# A helical minibinder against a bacterial helix-turn-helix protein

The starting design was a 65-residue minibinder that laid its first and third helices against a bacterial helix-turn-helix domain-containing protein. All structures and changes in binding described here were computed, and none was measured.

Target sequence: MSELRADLARWGLDGRQVRERVYTAATPRERERWHALWLLDRGWTAAQVATALERDAHTVGAWLADFRRAGPASVAFEHTGGPPPPSTGSSGPR

Starting design: SEEEEEEELFQLALRKYSPKARRRIRRYYRSLKRRAEREPPSDYQPYITDIAFFKFLRRIEEALQ

In silico complex, binder last:
Amino acid sequence: MSELRADLARWGLDGRQVRERVYTAATPRERERWHALWLLDRGWTAAQVATALERDAHTVGAWLADFRRAGPASVAFEHTGGPPPPSTGSSGPR
Amino acid sequence: SEEEEEEELFQLALRKYSPKARRRIRRYYRSLKRRAEREPPSDYQPYITDIAFFKFLRRIEEALQ
């Protein structure tokens, strides 16, 4: 609880703002990740969150770890199966 | 108030849906609130309501395809 709260505060977020992001998220994936973070911030365990969101606890733990590593970008930016951010070497000729 | 803040958030969530979908979502949300009112008061109840609501939104989004 306090560790995640401190991480949120480092990014300028409190629990209420996280709940707001759940309601306003652009995609179902972003909504679900913000929802998990909000419940964790409110003191729910990863197992409780996983049960509530119909995910497994490892998935919830990974979302928390991603947020701790990269902050809000981890929620808004999805690593799909596509290539990584632009490879600079391929843009030259055009 | 907190009720007003929750209502504002709910209205923001509805913005991305068609008028038809909004009516279905609003009806379900109101039923969740009525059901919650029949249960013993609990600080936990807002979380249960949100969980159920967002599961419903996911189903609506899938059905709109």
């Amino acid at each position: 609880m306090s560790e995640l709260r401190a991480d949120l505060a480092r990014w300028g977020l409190d629990g209420r703002q996280v709940r707001e992001r759940v309601y306003t998220a652009a995609t179902p994936r972003e909504r679900e990740r913000w929802h998990a973070l909000w419940l964790l911030d409110r003191g729910w365990t990863a197992a409780q969150v996983a049960t509530a969101l119909e995910r497994d606890a490892h998935t919830v733990g990974a979302w928390l770890a991603d947020f701790r590593r990269a902050g809000p970008a981890s929620v808004a930016f999805e690593h799909t199966g596509g290539p990584p951010p632009p490879s600079t070497g391929s843009s030259g000729p055009r | 108030s907190e009720e007003e803040e929750e209502e504002e958030l709910f209205q923001l969530a509805l913005r991305k849906y068609s008028p038809k979908a909004r009516r279905r979502i609003r009806r379900y949300y109101r039923s969740l609130k009525r059901r919650a009112e029949r249960e013993p008061p609990s600080d936990y109840q807002p979380y249960i309501t949100d969980i159920a609501f967002f599961k419903f939104l996911r189903r609506i989004e899938e059905a709109l395809q």

On the binder's first helix, Glu5 and Glu6 formed salt bridges with target Arg16 and Arg19, respectively, while Leu9 and Ala13 rested against target Tyr23. On the third helix, Tyr47, Ile51 and Phe54 covered a surface that included target Tyr23, His35, Trp38 and Trp44. Around them, binder Asp50, Lys55, Arg58 and Glu61 paired with opposite charges on the target.

## Tyr47Gln and Asp50Tyr

The first variant combined Tyr47Gln with Asp50Tyr, and it ranked lower than the starting design. Glutamine at 47 gave up the tyrosine's hydrogen bond to target Arg42 and its contact with Trp38. Tyrosine at 50 still touched target Trp38, but lost the salt bridge to Arg19 and the hydrogen bond to Tyr23. Either substitution could have been responsible, and neither was kept.

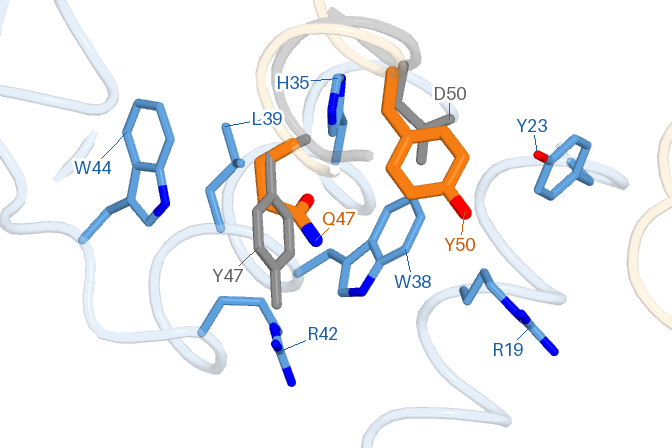
Tyr47Gln and Asp50Tyr near target Arg19, Tyr23, Trp38 and Arg42, with old side chains in gray, new ones in orange and target residues in blue. Only one of the repeated predictions is pictured each time, with dashes for its possible hydrogen bonds; only those that persist from model to model count as bonds in the text.

## Glu2Asp, Glu6Gln and Asp50Glu

Together, Glu2Asp, Glu6Gln and Asp50Glu brought a large predicted gain. Binder position 2, previously without a steady partner, now formed a salt bridge with target Arg19, as did binder Glu5, while Gln6 withdrew to a glancing contact. Glu50, one methylene longer than aspartate, kept its bonds to target Arg19 and Tyr23 and added a hydrogen bond to Trp38.

That extra reach may have let one carboxylate serve three partners, although the rearranged first helix could also have contributed. All three substitutions were carried forward into the best design so far.

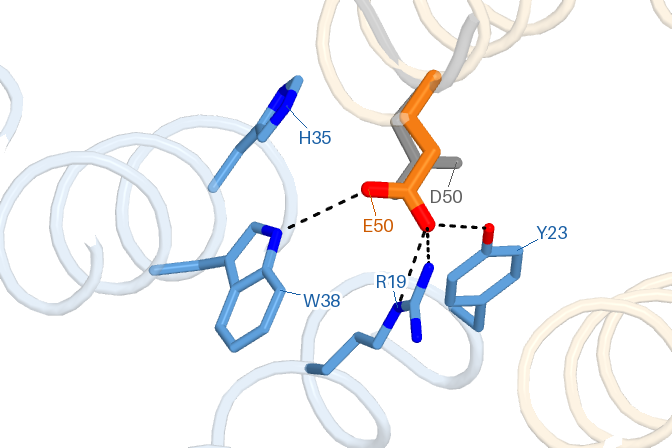
Asp50Glu among target Arg19, Tyr23, His35 and Trp38.

## Asp2Glu, Leu9Asp and Phe54Leu

The combination of Asp2Glu, Leu9Asp and Phe54Leu was predicted to weaken binding greatly and was dropped. Position 2 lost its salt bridge to target Arg19. Asp9 gained one, but stopped packing against target Glu20, a like charge. On the third helix, Leu54 retained target Tyr23 and His35 while losing Val22 and Arg31. The new salt bridge apparently could not offset these losses.

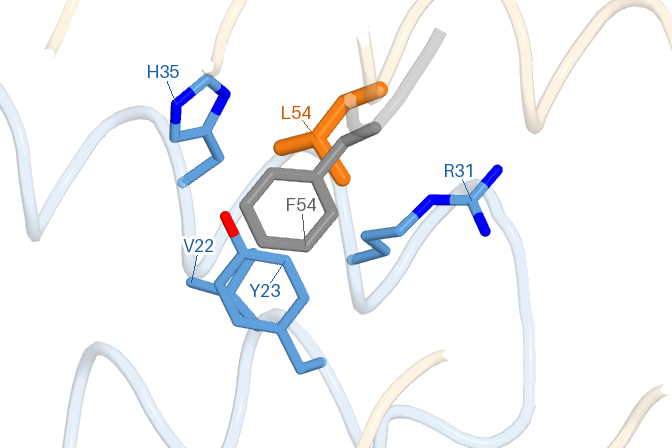
Phe54Leu beside target Val22, Tyr23, Arg31 and His35.

## Leu9Phe and Phe54Leu

Pairing Leu9Phe with Phe54Leu gave a predicted loss, so the best design so far stood. Phe9 kept the leucine's contacts with target Arg19, Glu20 and Tyr23 and also reached Arg16. Leu54, however, no longer met target Tyr23 or Arg31. Broader packing on the first helix may not have compensated for thinner packing on the third.

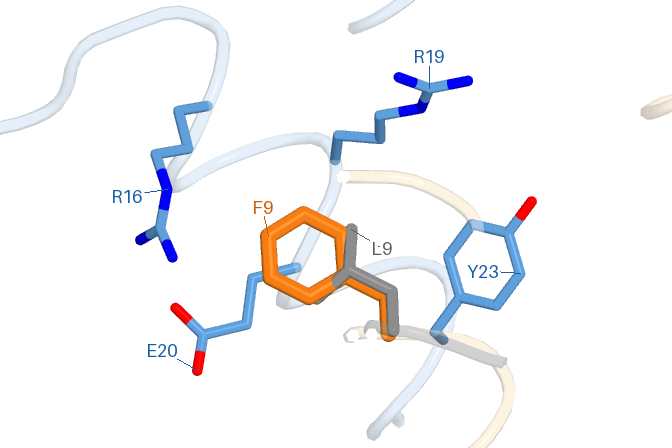
Leu9Phe with target Arg16, Arg19, Glu20 and Tyr23.

## Leu9Tyr, Tyr47Gln and Phe54Leu

A variant carrying Leu9Tyr, Tyr47Gln and Phe54Leu ranked far lower and was set aside. Tyr9 touched the same target residues as leucine had. Gln47 lost target Trp38 and Arg42, and Leu54 lost target Val22 and Arg31. Aromatic rings offer broad, flat faces to other rings and to arginine, so removing two from the third helix was a plausible cause.

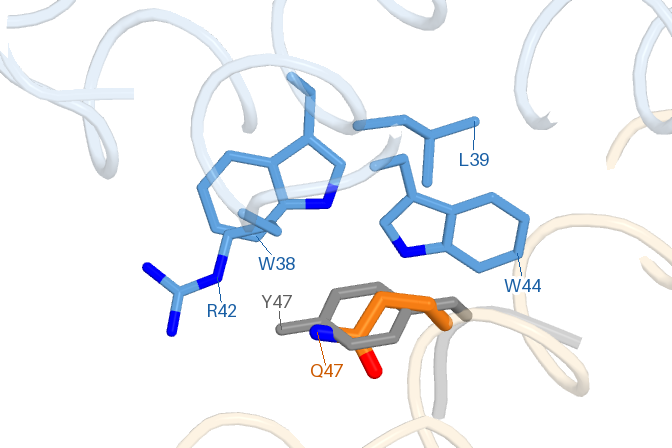
Tyr47Gln facing target Trp38, Leu39, Arg42 and Trp44.

## Gln6Phe and Glu50Arg

Introducing Gln6Phe and Glu50Arg was expected to hurt binding severely, and neither was retained. The binder could not be placed reliably on the target, leaving no new contacts to interpret. Chemically, arginine at 50 would put a positive charge where glutamate had paired with target Arg19. The bulky phenylalanine at 6 might also have interfered.

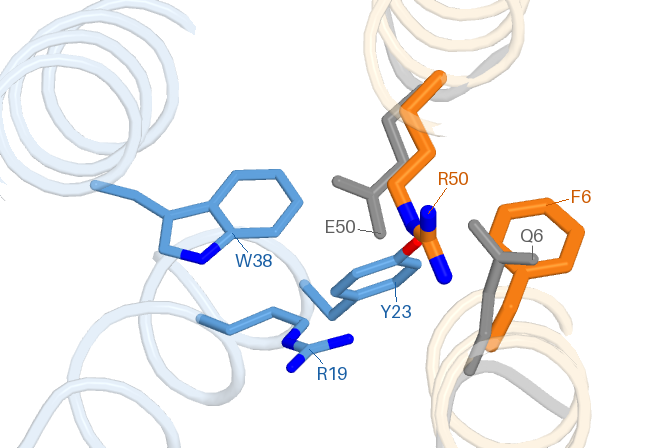
Glu50Arg and Gln6Phe with target Arg19, Tyr23 and Trp38.

## Glu50Lys and Glu61Gln

With Glu50Lys and Glu61Gln came a large predicted loss, and the pair was discarded. Again, no dependable bound arrangement emerged. The two glutamates had formed salt bridges with target Arg19 and Arg31, so reversing one charge and neutralizing the other probably spoiled the match to this arginine-rich surface.

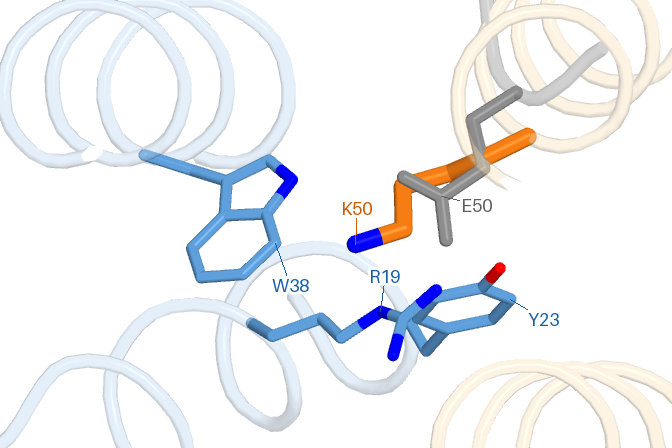
Glu50Lys, laid onto the earlier design's pose, near target Arg19, Tyr23 and Trp38.

## Phe10Ile, Lys55Phe and Leu57Gln

The substitutions Phe10Ile, Lys55Phe and Leu57Gln ranked far below the best design so far. Ile10 and Gln57 turned marginal contacts into packing against target Tyr23 and Arg31, respectively. Phe55 lay against target Leu53 and Glu54, but could reproduce neither the lysine's salt bridge to Glu54 nor its hydrogen bond to the Ala52 backbone. Those polar bonds may have been worth more than the added packing.

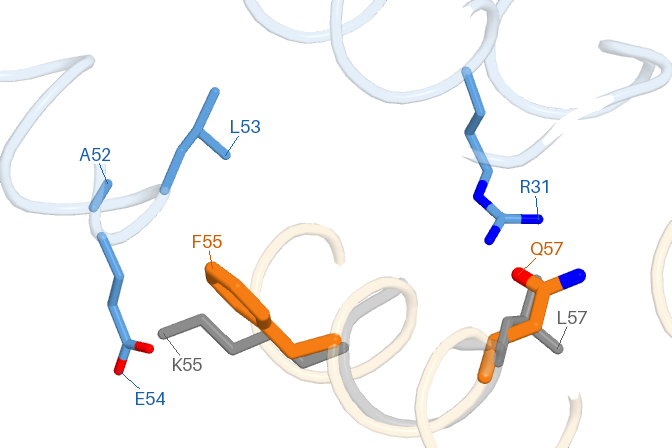
Lys55Phe and Leu57Gln alongside target Arg31, Ala52, Leu53 and Glu54.

## Leu9Trp and Phe54Val

Next came Leu9Trp with Phe54Val, predicted to weaken binding sharply and not kept. Trp9 extended to target Arg16, but the short, branched Val54 lost target Val22 and Tyr23. Binder Asp2 also lost its salt bridge to target Arg19. Once more, enlarging position 9 failed to rescue a variant with a smaller residue at 54.

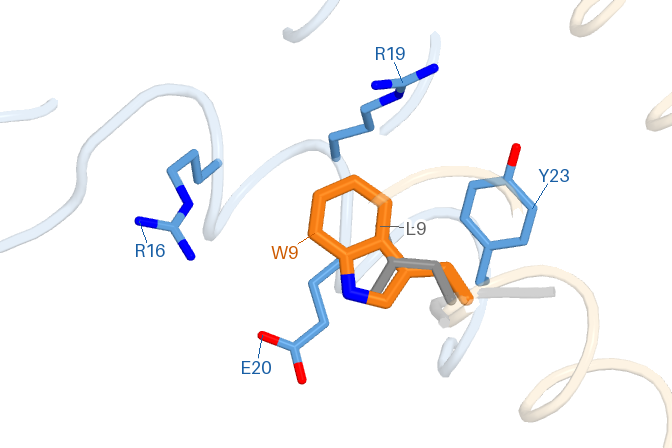
Leu9Trp beside target Arg16, Arg19, Glu20 and Tyr23.

## Tyr44Ile and Glu50Gln

The Tyr44Ile and Glu50Gln variant ranked lower and went no further. Isoleucine lost the tyrosine's contact with target Trp44. Gln50 turned to target His35, abandoning Arg19, Tyr23 and Trp38. Binder Gln6 gained a hydrogen bond to target Arg19, while binder Glu5 lost its salt bridge there. Because glutamine resembles glutamate in size, this suggested that charge mattered at 50, though the missing ring at 44 could have shared the blame.

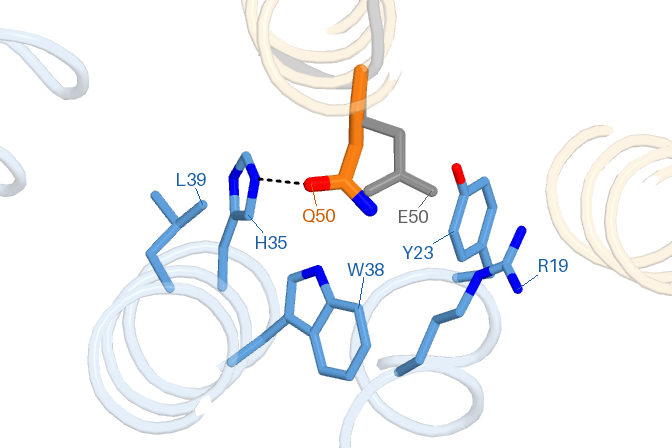
Glu50Gln among target Arg19, Tyr23, His35, Trp38 and Leu39.

## Lys16Arg, Phe54Leu and Lys55Ile

Combining Lys16Arg, Phe54Leu and Lys55Ile produced a large predicted loss, and none was adopted. Arginine at binder position 16 behaved like lysine, bonding to the backbone of target Ala25 while sitting near the positive Arg31. Leu54 lost only target Arg31, but Ile55 merely grazed target Ala52 and no longer engaged Glu54. As with phenylalanine at 55, losing the lysine's polar bonds was a likely contributor.

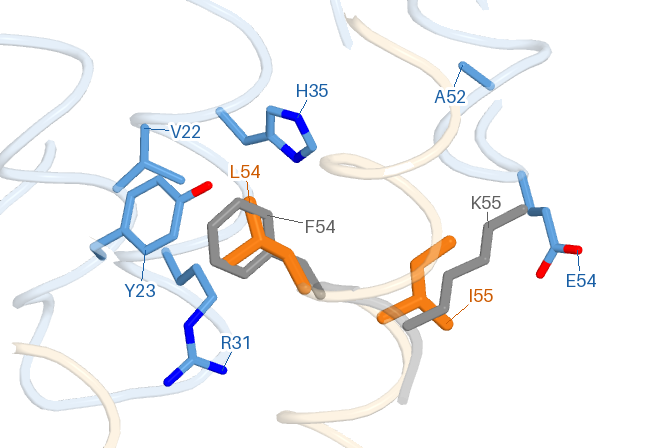
Phe54Leu and Lys55Ile with target Val22, Tyr23, Arg31, His35, Ala52 and Glu54.

## Glu50Asp, Ile51Val and Phe54Leu

Glu50Asp, Ile51Val and Phe54Leu were jointly expected to hurt binding greatly and were rejected. Asp50 kept its salt bridge but lost the hydrogen bond to target Trp38. Val51 exchanged target Trp44 for Leu39, and Leu54 lost target Arg31. Shrinking three neighboring side chains probably loosened the fit of the third helix.

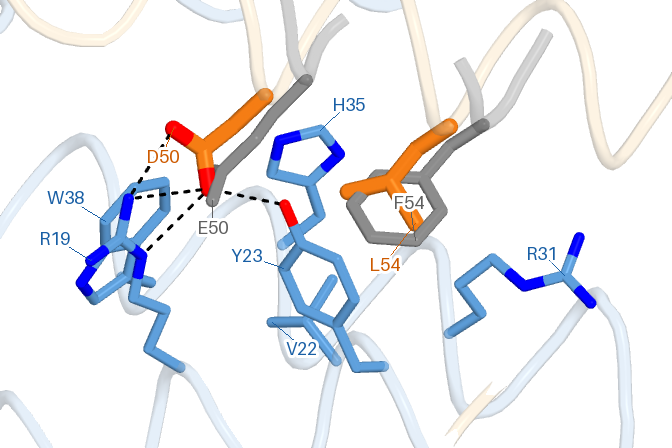
Glu50Asp and Phe54Leu near target Arg19, Tyr23, Arg31, His35 and Trp38.

## Phe10Tyr and Glu61Lys

Phe10Tyr plus Glu61Lys ranked far lower, leaving the best design so far unchanged. Position 10 only brushed target Tyr23 with either ring. Lys61 lost the salt bridge to target Arg31 and made just faint contact with Ala26 and Pro28. The charge reversal was the more likely explanation, although it was not tested alone.

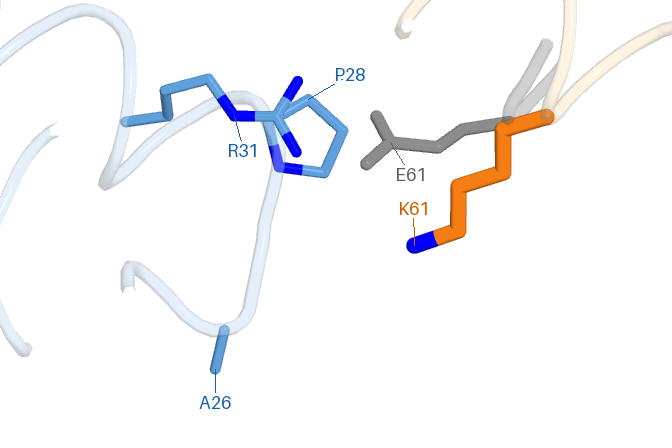
Glu61Lys beside target Ala26, Pro28 and Arg31.

## Gln6Ser, Ala13Val and Leu57Lys

For Gln6Ser, Ala13Val and Leu57Lys, the prediction was much weaker binding, and the variant was dropped. Ser6 gained a hydrogen bond to target Tyr23, and Val13 still rested on that ring. Lys57, however, placed a positive charge near target Arg31. Binder Lys16 and Glu50 also lost their hydrogen bonds to target Ala25 and Trp38, respectively. Repulsion at 57 or added bulk at 13 may have shifted the binder.

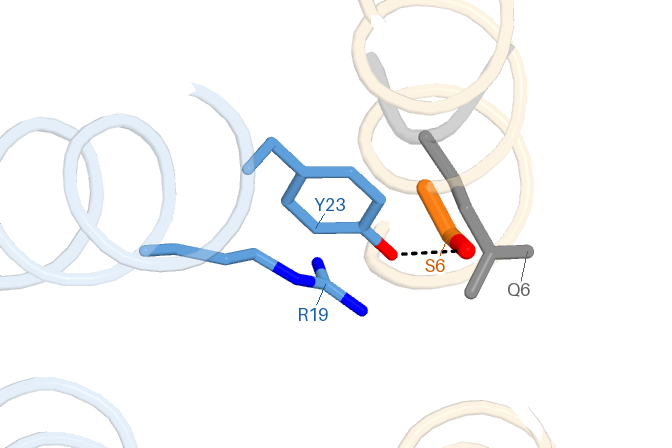
Gln6Ser with target Arg19 and Tyr23.

## Ala13Ser and Arg58Ser

The pair Ala13Ser and Arg58Ser was predicted to strengthen binding. Ser13 lay against target Tyr23 as alanine had. Binder Arg58 had formed salt bridges with target Glu32 and Glu54 in the starting design, but in the best design so far it merely sat near the like charge of target Arg55. Ser58 instead touched target Pro28 and hydrogen-bonded to Arg31, and binder Phe53 regained contact with target Tyr23.

Trading a repulsion for a hydrogen bond was a plausible reason, though neither serine was tested separately. Both were carried forward.

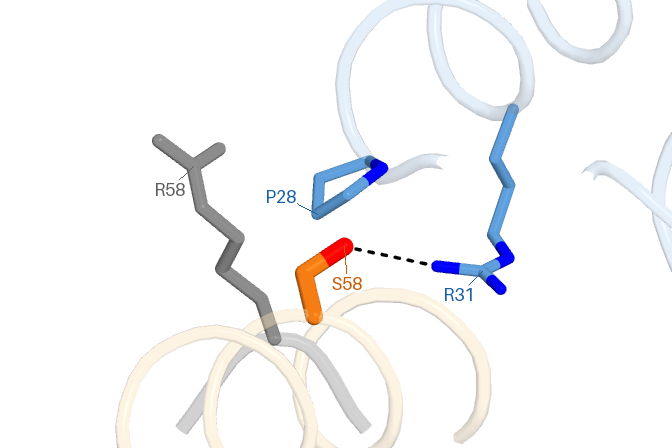
Arg58Ser next to target Pro28 and Arg31.

## Phe10Asp, Tyr47Phe and Phe54Leu

Made on this updated design, Phe10Asp, Tyr47Phe and Phe54Leu gave a large predicted loss and were not kept. Phe47 preserved the packing but, lacking a hydroxyl, lost the hydrogen bond to target Arg42. Asp10 had no steady partner, and salt bridges from binder Asp2 and Glu5 to target Arg19, and from binder Glu8 to target Arg16, disappeared. These polar losses may have mattered. Leu54 retained all the phenylalanine's partners this time, so its contacts did not explain the result.

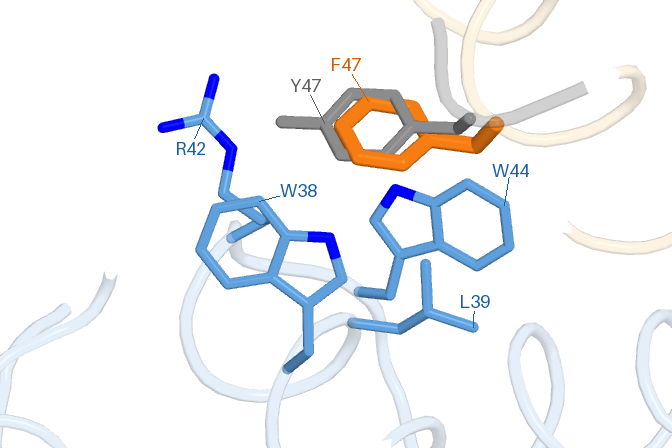
Tyr47Phe facing target Trp38, Leu39, Arg42 and Trp44.

## Glu8Asp, Phe10Val and Tyr47Met

The variant with Glu8Asp, Phe10Val and Tyr47Met ranked lower than the best design so far. The shorter Asp8 lost the salt bridge to target Arg16, while Val10 remained marginal to the interface. Met47 touched target Leu39, Arg42 and Trp44, but lost Trp38 and the hydrogen bond to Arg42. As with glutamine, a flexible chain seemed an incomplete replacement for tyrosine.

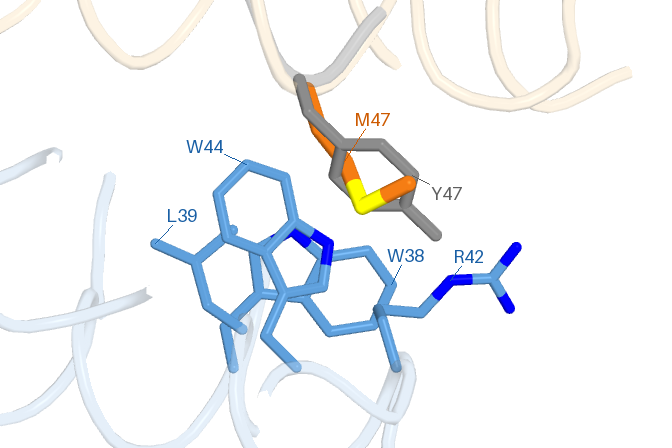
Tyr47Met among target Trp38, Leu39, Arg42 and Trp44.

## The design with Glu2Asp, Glu6Gln, Ala13Ser, Asp50Glu and Arg58Ser

The best design overall carried these five substitutions. It ranked far higher than the starting design, and its interface was predicted with confidence.

Final sequence: SDEEEQEELFQLSLRKYSPKARRRIRRYYRSLKRRAEREPPSDYQPYITEIAFFKFLSRIEEALQ

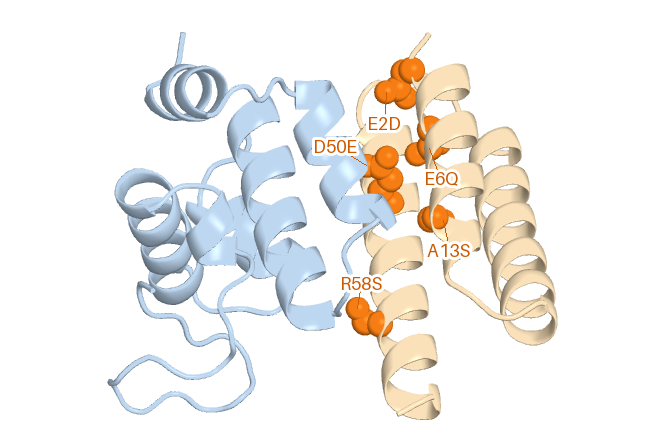
The whole final complex, with the target in pale blue, the binder in pale orange and side chains that differ from the start as orange spheres.

## What this target wants from a binder

Because substitutions always came in groups, preferences at single positions remained inferences. The predictions favored acidic binder residues facing the target's arginines: Asp2, Glu5 and Glu8 around target Arg16 and Arg19, and Glu61 opposite target Arg31. At binder position 50 they favored glutamate, with the charge to pair with target Arg19 and the reach to bond with both Tyr23 and Trp38.

For packing, they favored leucine at binder position 9, isoleucine at 51, phenylalanine at 54, and tyrosine at 47, where both ring and hydroxyl found partners. Around that core, they favored a small residue at 13, serine at 58, and lysine at 55 to meet target Glu54 and the Ala52 backbone.

The predictions argued against positive charge at binder positions 50, 57 and 61, hydrophobic replacements for Lys55, and smaller side chains at 47 or 54, even when a larger residue elsewhere added contacts.